# A Nanobody Interface on a Clostridiales 4Fe-4S Binding Protein

A largely helical surface that mixes nonpolar side chains with histidines and charged groups poses a chemical problem: a binder must bury the former without stranding the latter away from water. Here that surface belongs to a 4Fe-4S binding protein from a Clostridiales bacterium, and the binder is a nanobody. All structures and binding effects are predictions from assessing modelled interfaces, and none is measured.

Target sequence: MTKRIKIFLYFPPEQTEKPLIHHLIKEYDLMINILQAEVKQGKRGKLTADFEGNDEALRNALTFLEGLGIKYKIFTKSIIWHEDKCIHCGACTAVCPSRALSMNPDDWSLSFNHDKCLLCELCIPACPVNAIDKDFSQ

Starting nanobody: QVQLVQSGGGLVQAGGSLRLSCAASVRISSINAMGWYRQAPGKQRELVADIFSNGKLLYADSGKGRFTISRDNAKNTVYLQMNRLKPEDTAVYYCHAYDLSRSDPRAWGQGTQVTVSS

Predicted starting complex, target first:
Amino acid sequence: MTKRIKIFLYFPPEQTEKPLIHHLIKEYDLMINILQAEVKQGKRGKLTADFEGNDEALRNALTFLEGLGIKYKIFTKSIIWHEDKCIHCGACTAVCPSRALSMNPDDWSLSFNHDKCLLCELCIPACPVNAIDKDFSQ
Amino acid sequence: QVQLVQSGGGLVQAGGSLRLSCAASVRISSINAMGWYRQAPGKQRELVADIFSNGKLLYADSGKGRFTISRDNAKNTVYLQMNRLKPEDTAVYYCHAYDLSRSDPRAWGQGTQVTVSS
């Protein structure tokens, strides 16, 4: 249905003076939240933003950026728990602010609820066996 | 200022085909994007297809697999081939150009009616 992606845009100087964000919102039915921007007219621009829309709106917007030659990177929104590497020590649960990572009281196994994950990445350095990584979109 | 002159369109039976043409007043190889939007009665104008100067193609899901956009740089013309037309494809089709070298980057054609009878 509706998805949110975090995206980094890198504008060449000739495009920093044009209403590109307005075009994306208006023509592609996207909600865009600007998180960080470094833009001066006539100079290279950098923008970090959340794009929110349905799958088609997001695909079309990315295709439009590619068609204009605008480089972008999509930040991963996924934390990957490698159950086969996990020793169920619970260290990550101590740093998880949303309790997306928690211990099952019946057998003391770790569980991961992706829907509760805040993508803060605090759990990654907390794992002694490196069973937790971030997933990068390719 | 870019001027766009459309041709093609008309009435066709469901399952039929039409080819839309859009001729530009300037060299289309320098225009960032050209393509079509459509507007059915009571609906918002929606993207159908775009072709970009770098060769990238964009198709909206509504026509994907049935519509093909192409260009002929020598004739300064973009074409939309529409196959297996459905009654829901009935709309006014507008050619557009998006040219970032201009202060007002968008230009529109006059519109052409496409009617698909069931």

Numbering runs sequentially along each chain, without an antibody scheme. Each design mutates the nanobody and is compared with the parent sequence, meaning the best so far.

## The inner face of CDR2

D50->I + L58->Q gives a predicted gain and becomes the parent sequence. The binder's D50 only grazes target Y28, whereas isoleucine rests against target F64. Binder position 58 gives up packing against target N60 and F64, keeps T63, and forms a hydrogen bond to the N60 backbone. In the framework, Y37 gains a hydrogen bond to target Y28 and R45 a salt bridge to target E27, while binder N32 and N54 lose contacts. Removing a carboxylate beside aromatic rings plausibly helps, although neither mutation is isolated.

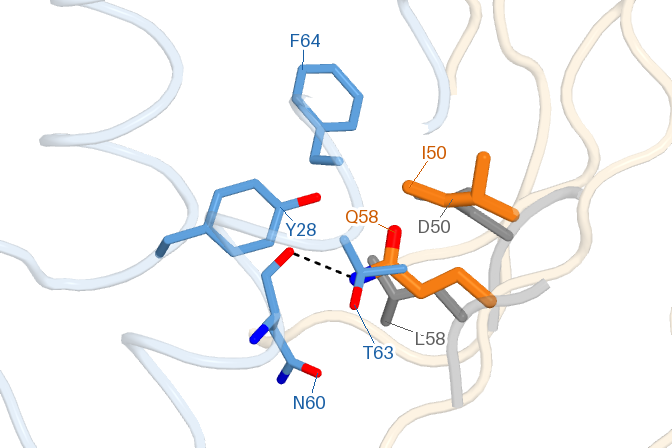
D50->I + L58->Q near target Y28, N60, T63 and F64, with old side chains gray, new ones orange and target residues blue. These views use one predicted model apiece and draw its polar contacts as dashes; the text counts only contacts that most of the models share.

## The CDR2 and CDR3 contact surfaces

Q58->F + R106->D brings a large predicted loss, so the parent sequence stays. In the parent, binder R106 hydrogen bonds to target H22 and H23 and pairs with E27. Aspartate would confront that glutamate with a like charge, and F58 cannot make glutamine's side-chain hydrogen bond. The variant has no reliable binding pose, so these explanations are inferences from the parent.

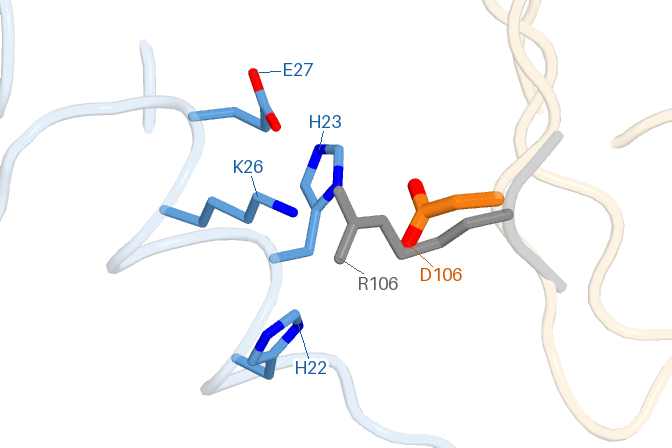
R106->D beside target H22, H23, K26 and E27.

F52->W + P105->L is expected to hurt severely and is discarded. The binder's F52 lies across target F64, G67 and L68, where glycine lets a flat ring approach the helix closely. Binder P105 touches target K18 and P19. No dependable pose emerges; tryptophan may be too large, or CDR3 may need proline's rigidity.

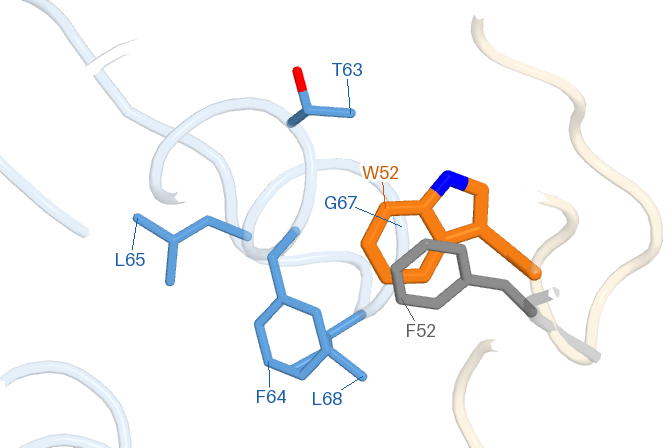
F52->W among target T63, F64, L65, G67 and L68.

With Y98->N + P105->E, the predicted loss is again large, the placement is uncertain, and the parent sequence is retained. Binder Y98 contacts target H23, F64 and L68, a spread that a small amide could hardly cover. Glutamate might pair with target K18, but it sacrifices the proline ring next to P19.

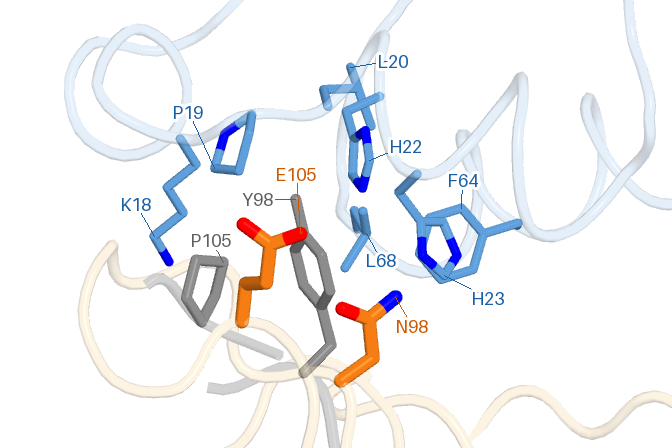
Y98->N + P105->E near target K18, P19, H23, F64 and L68.

F52->N + K56->T is dropped after a steep predicted loss. Asparagine offers a polar group to the target's nonpolar F64 and L68, and threonine cannot keep the salt bridge between binder K56 and target E66. Either change could explain why the nanobody finds no settled position.

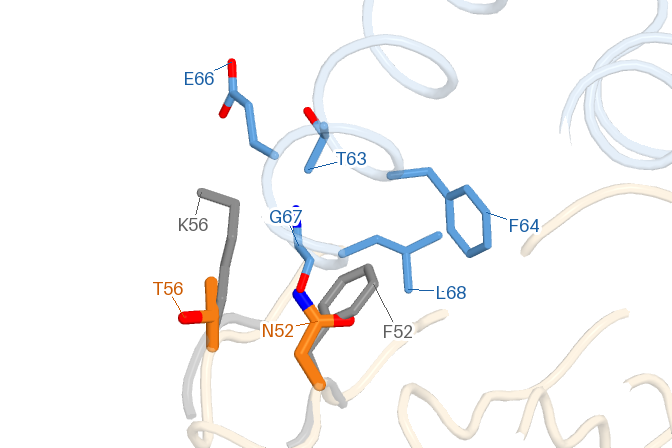
F52->N + K56->T laid onto the parent's pose, near target F64, E66, G67 and L68.

F52->S + R102->S is also expected to hurt badly, leaving the parent sequence in place and yielding no trustworthy pose. Serine would uncover much of the target patch beneath binder F52. Binder R102 bonds to target K18 through its backbone, which serine could in principle still do, so suspicion falls more on the lost ring.

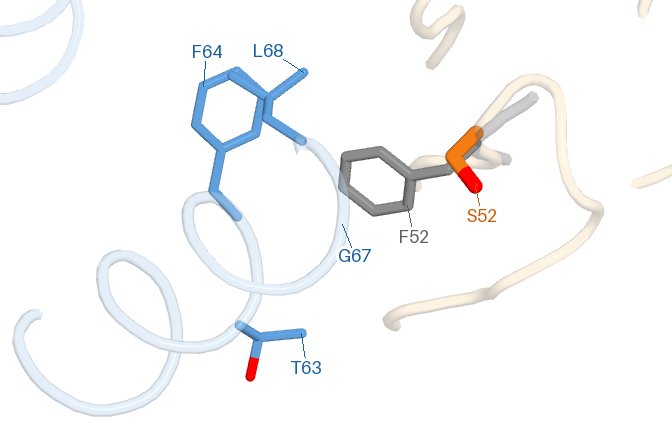
F52->S laid onto the parent's pose, facing target T63, F64, G67 and L68.

For F52->L + P105->H, the result is a large predicted loss, and neither mutation is kept. Leucine remains hydrophobic but lacks a flat face to lay over target G67, while histidine frees the backbone that binder P105 constrains. Without a credible pose, the two effects cannot be separated.

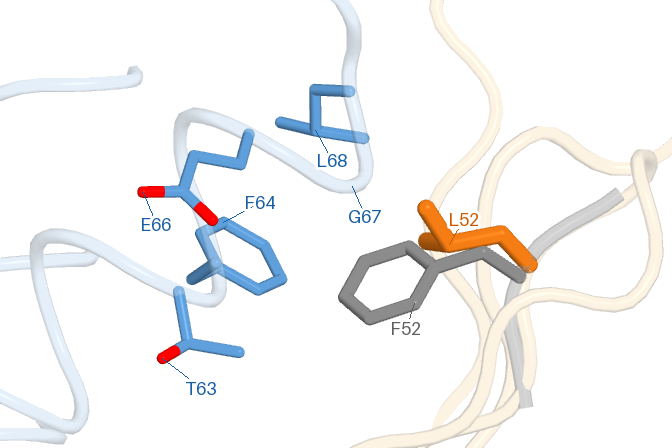
F52->L laid onto the parent's pose, near target F64, E66, G67 and L68.

K56->Q + L100->E is expected to hurt greatly and is set aside, with its binding geometry unresolved. Glutamine removes the charge that pairs with target E66. Binder L100 lies against target Q15 and K18 and makes a backbone hydrogen bond to K18; glutamate would replace that nonpolar side chain with an acid near target E14.

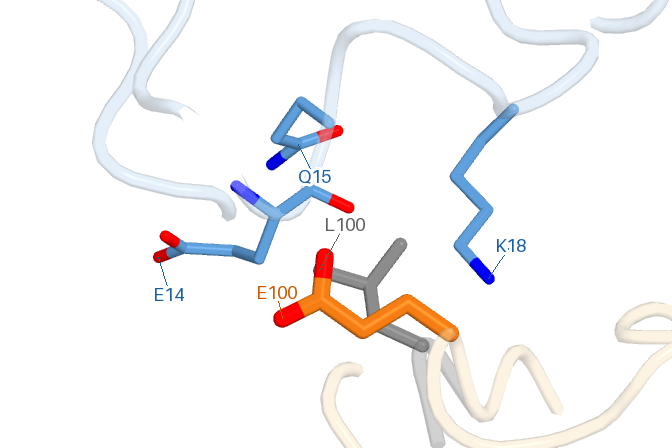
L100->E laid onto the parent's pose, beside target E14, Q15 and K18.

F52->I + R106->V produces a heavy predicted loss and no reliable complex, so the parent sequence stands. Branched isoleucine probably covers target F64, G67 and L68 less well than a ring does. Valine offers neither arginine's hydrogen bonds to the target histidines nor its charge for E27.

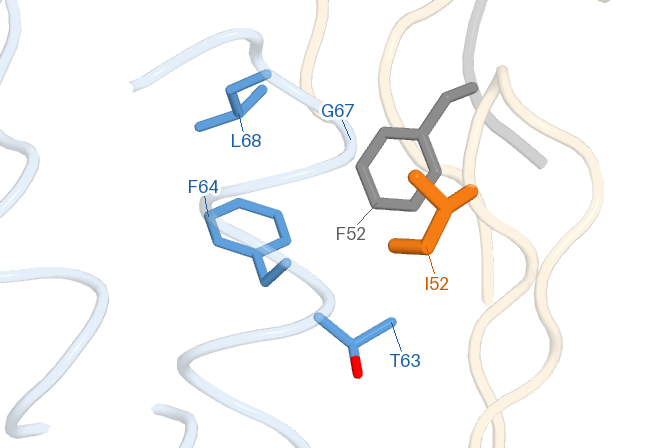
F52->I facing target T63, F64, G67 and L68.

F52->L + R102->Y is likewise rejected, with a large predicted loss and an uncertain pose. Binder P105 is intact this time, and R102 contributes only a backbone bond to target K18. Leucine has now fared poorly with different partners, which points toward the missing F52 ring, although tyrosine could also disturb CDR3.

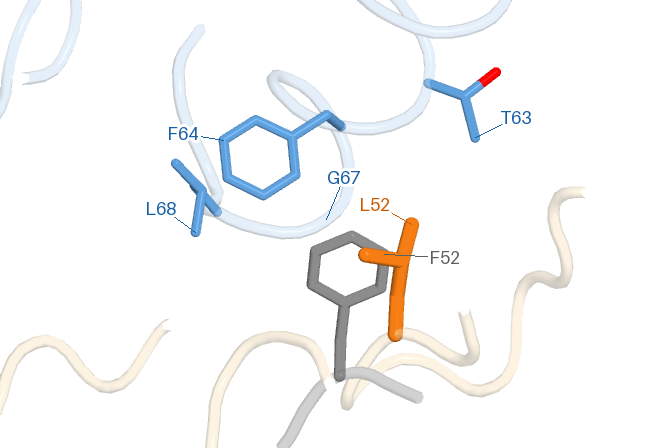
F52->L against target T63, F64, G67 and L68.

## The rim beside N60 and T63

Q58->L + S103->K is expected to help, and the parent sequence takes both mutations. Restoring the binder's original leucine trades the hydrogen bond to target N60 for packing against N60, with T63 still in contact. Binder L47 now meets target Y28, and binder K56 meets target T63. Position 103 only brushes target K18 and P19 as either serine or lysine, so the contacts reveal no role for it. The result suggests that the earlier gain owes more to replacing D50 than to introducing Q58.

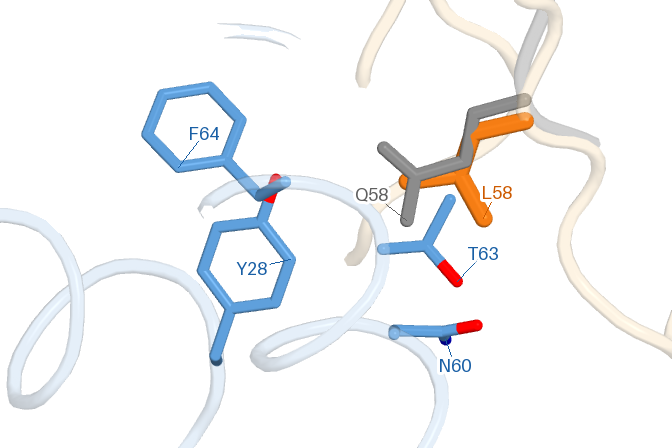
Q58->L among target Y28, N60, T63 and F64.

## The patch around F64 and its neighbouring loops

N54->I + Y98->R leads to a large predicted loss and is not adopted. Binder N54 has only a glancing contact with target E66 and G67, whereas Y98 lies against target H23, F64 and L68. No convincing pose is found. Placing a charge on that largely nonpolar surface is a likely cause, though isoleucine may also strain the CDR2 turn.

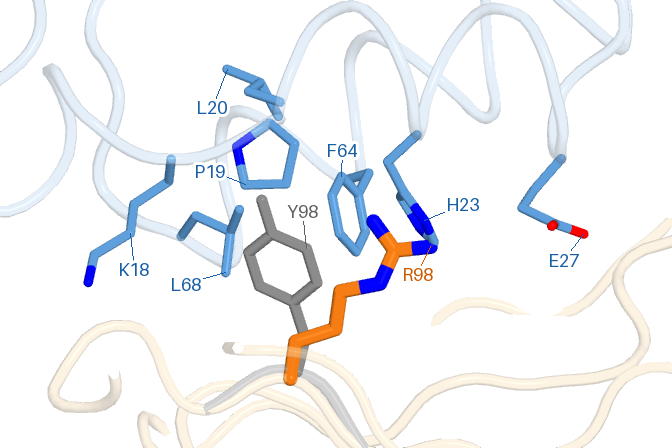
Y98->R laid onto the parent's pose, near target P19, L20, H23, F64 and L68.

I50->V + Y98->F yields a predicted gain and becomes the parent sequence. Binder F98 keeps tyrosine's contacts and adds target P19 and L20, suggesting that the ring settles better without its hydroxyl. The smaller V50 only skims target Y28 and F64. Binder Y37 and L58 gain packing against target Y28, and binder N32 regains target L68, while binder L100 lets go of target K18 and binder K56 of target T63. The new ring contacts offer an explanation, but valine may share the credit.

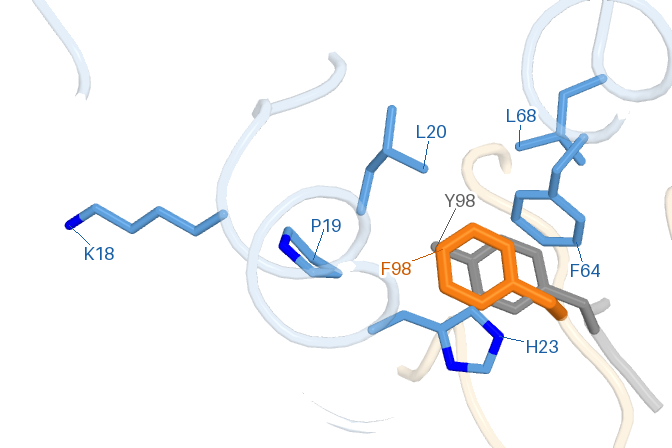
Y98->F among target K18, P19, L20, H23, F64 and L68.

A33->L + S101->K is expected to hurt substantially, and the parent sequence is unchanged. Binder A33 scarcely reaches target F64 and L68, while leucine packs against F64; lysine loses the faint contact of binder S101 with target Q15. Meanwhile, binder Y37 loses its hydrogen bonds to target H23 and Y28 and its packing on Y28. The extra bulk at 33 may wedge the surfaces apart, so that a new contact comes at the expense of established ones.

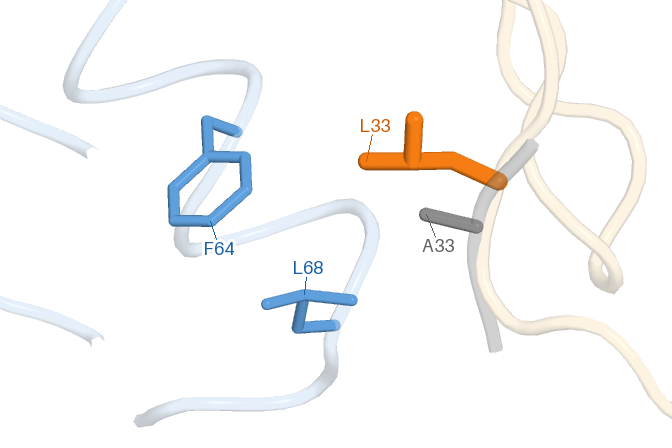
A33->L beside target F64 and L68.

F98->L + S101->D gives a predicted loss and is not carried forward. Binder L98 retains target F64 but no longer reaches P19, L20, H23 or L68. Aspartate finds no lasting partner, and binder Y37 again loses target Y28. Hydrophobicity alone appears insufficient at 98, although both designs that alter S101 also fare poorly.

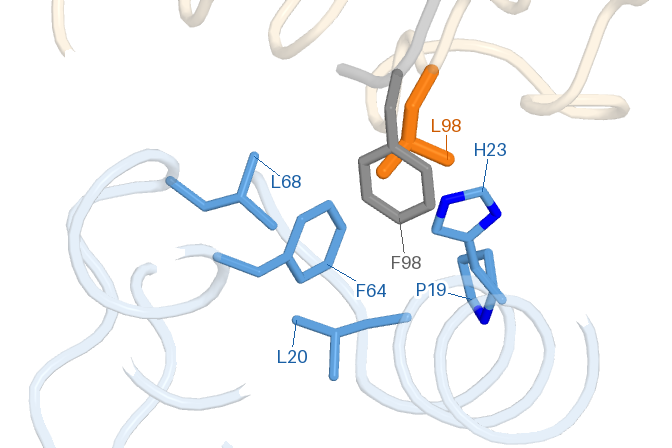
F98->L facing target P19, L20, H23, F64 and L68.

## The interface as a whole

The best design overall carries D50->V + Y98->F + S103->K relative to the start. It shows a large predicted gain over the starting nanobody, and its interface is modelled with moderate confidence.

Final nanobody: QVQLVQSGGGLVQAGGSLRLSCAASVRISSINAMGWYRQAPGKQRELVAVIFSNGKLLYADSGKGRFTISRDNAKNTVYLQMNRLKPEDTAVYYCHAFDLSRKDPRAWGQGTQVTVSS

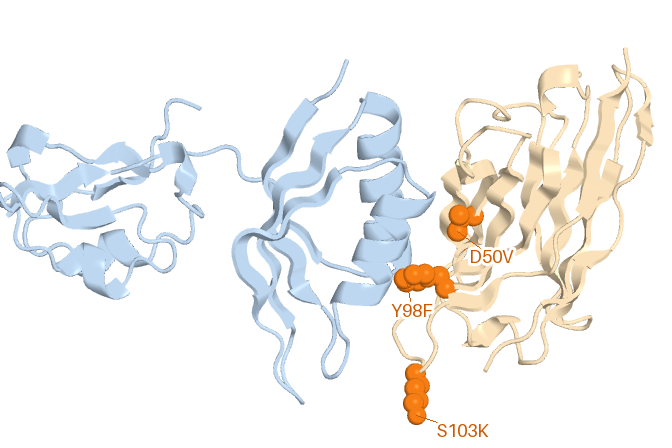
The whole final complex, with the target pale blue, the binder pale orange and side chains that differ from the start as orange spheres.

The predictions favor phenylalanine at binder positions 52 and 98, covering target F64 and L68, with F52 extending over G67 and F98 toward P19, L20 and H23. Nearby, they favor a compact nonpolar residue at 50, leucine at 58 and a small residue at 33. The framework contributes too, with Y37 bonding to target H23 and Y28 and L47 lying against target Y28 and N60.

At the rim, binder R45, K56 and D61 pair with target E27, E66 and R59, respectively. In CDR3, L100 and P105 supply nonpolar contact with target P19, and R106 hydrogen bonds to target H22. Since every design changes two residues, these preferences remain inferences. On that basis, the predictions argue against replacing F52, putting a nonaromatic residue at 98, adding bulk at 33 or charge at 101, giving up P105, and removing the positive charges at 56 and 106.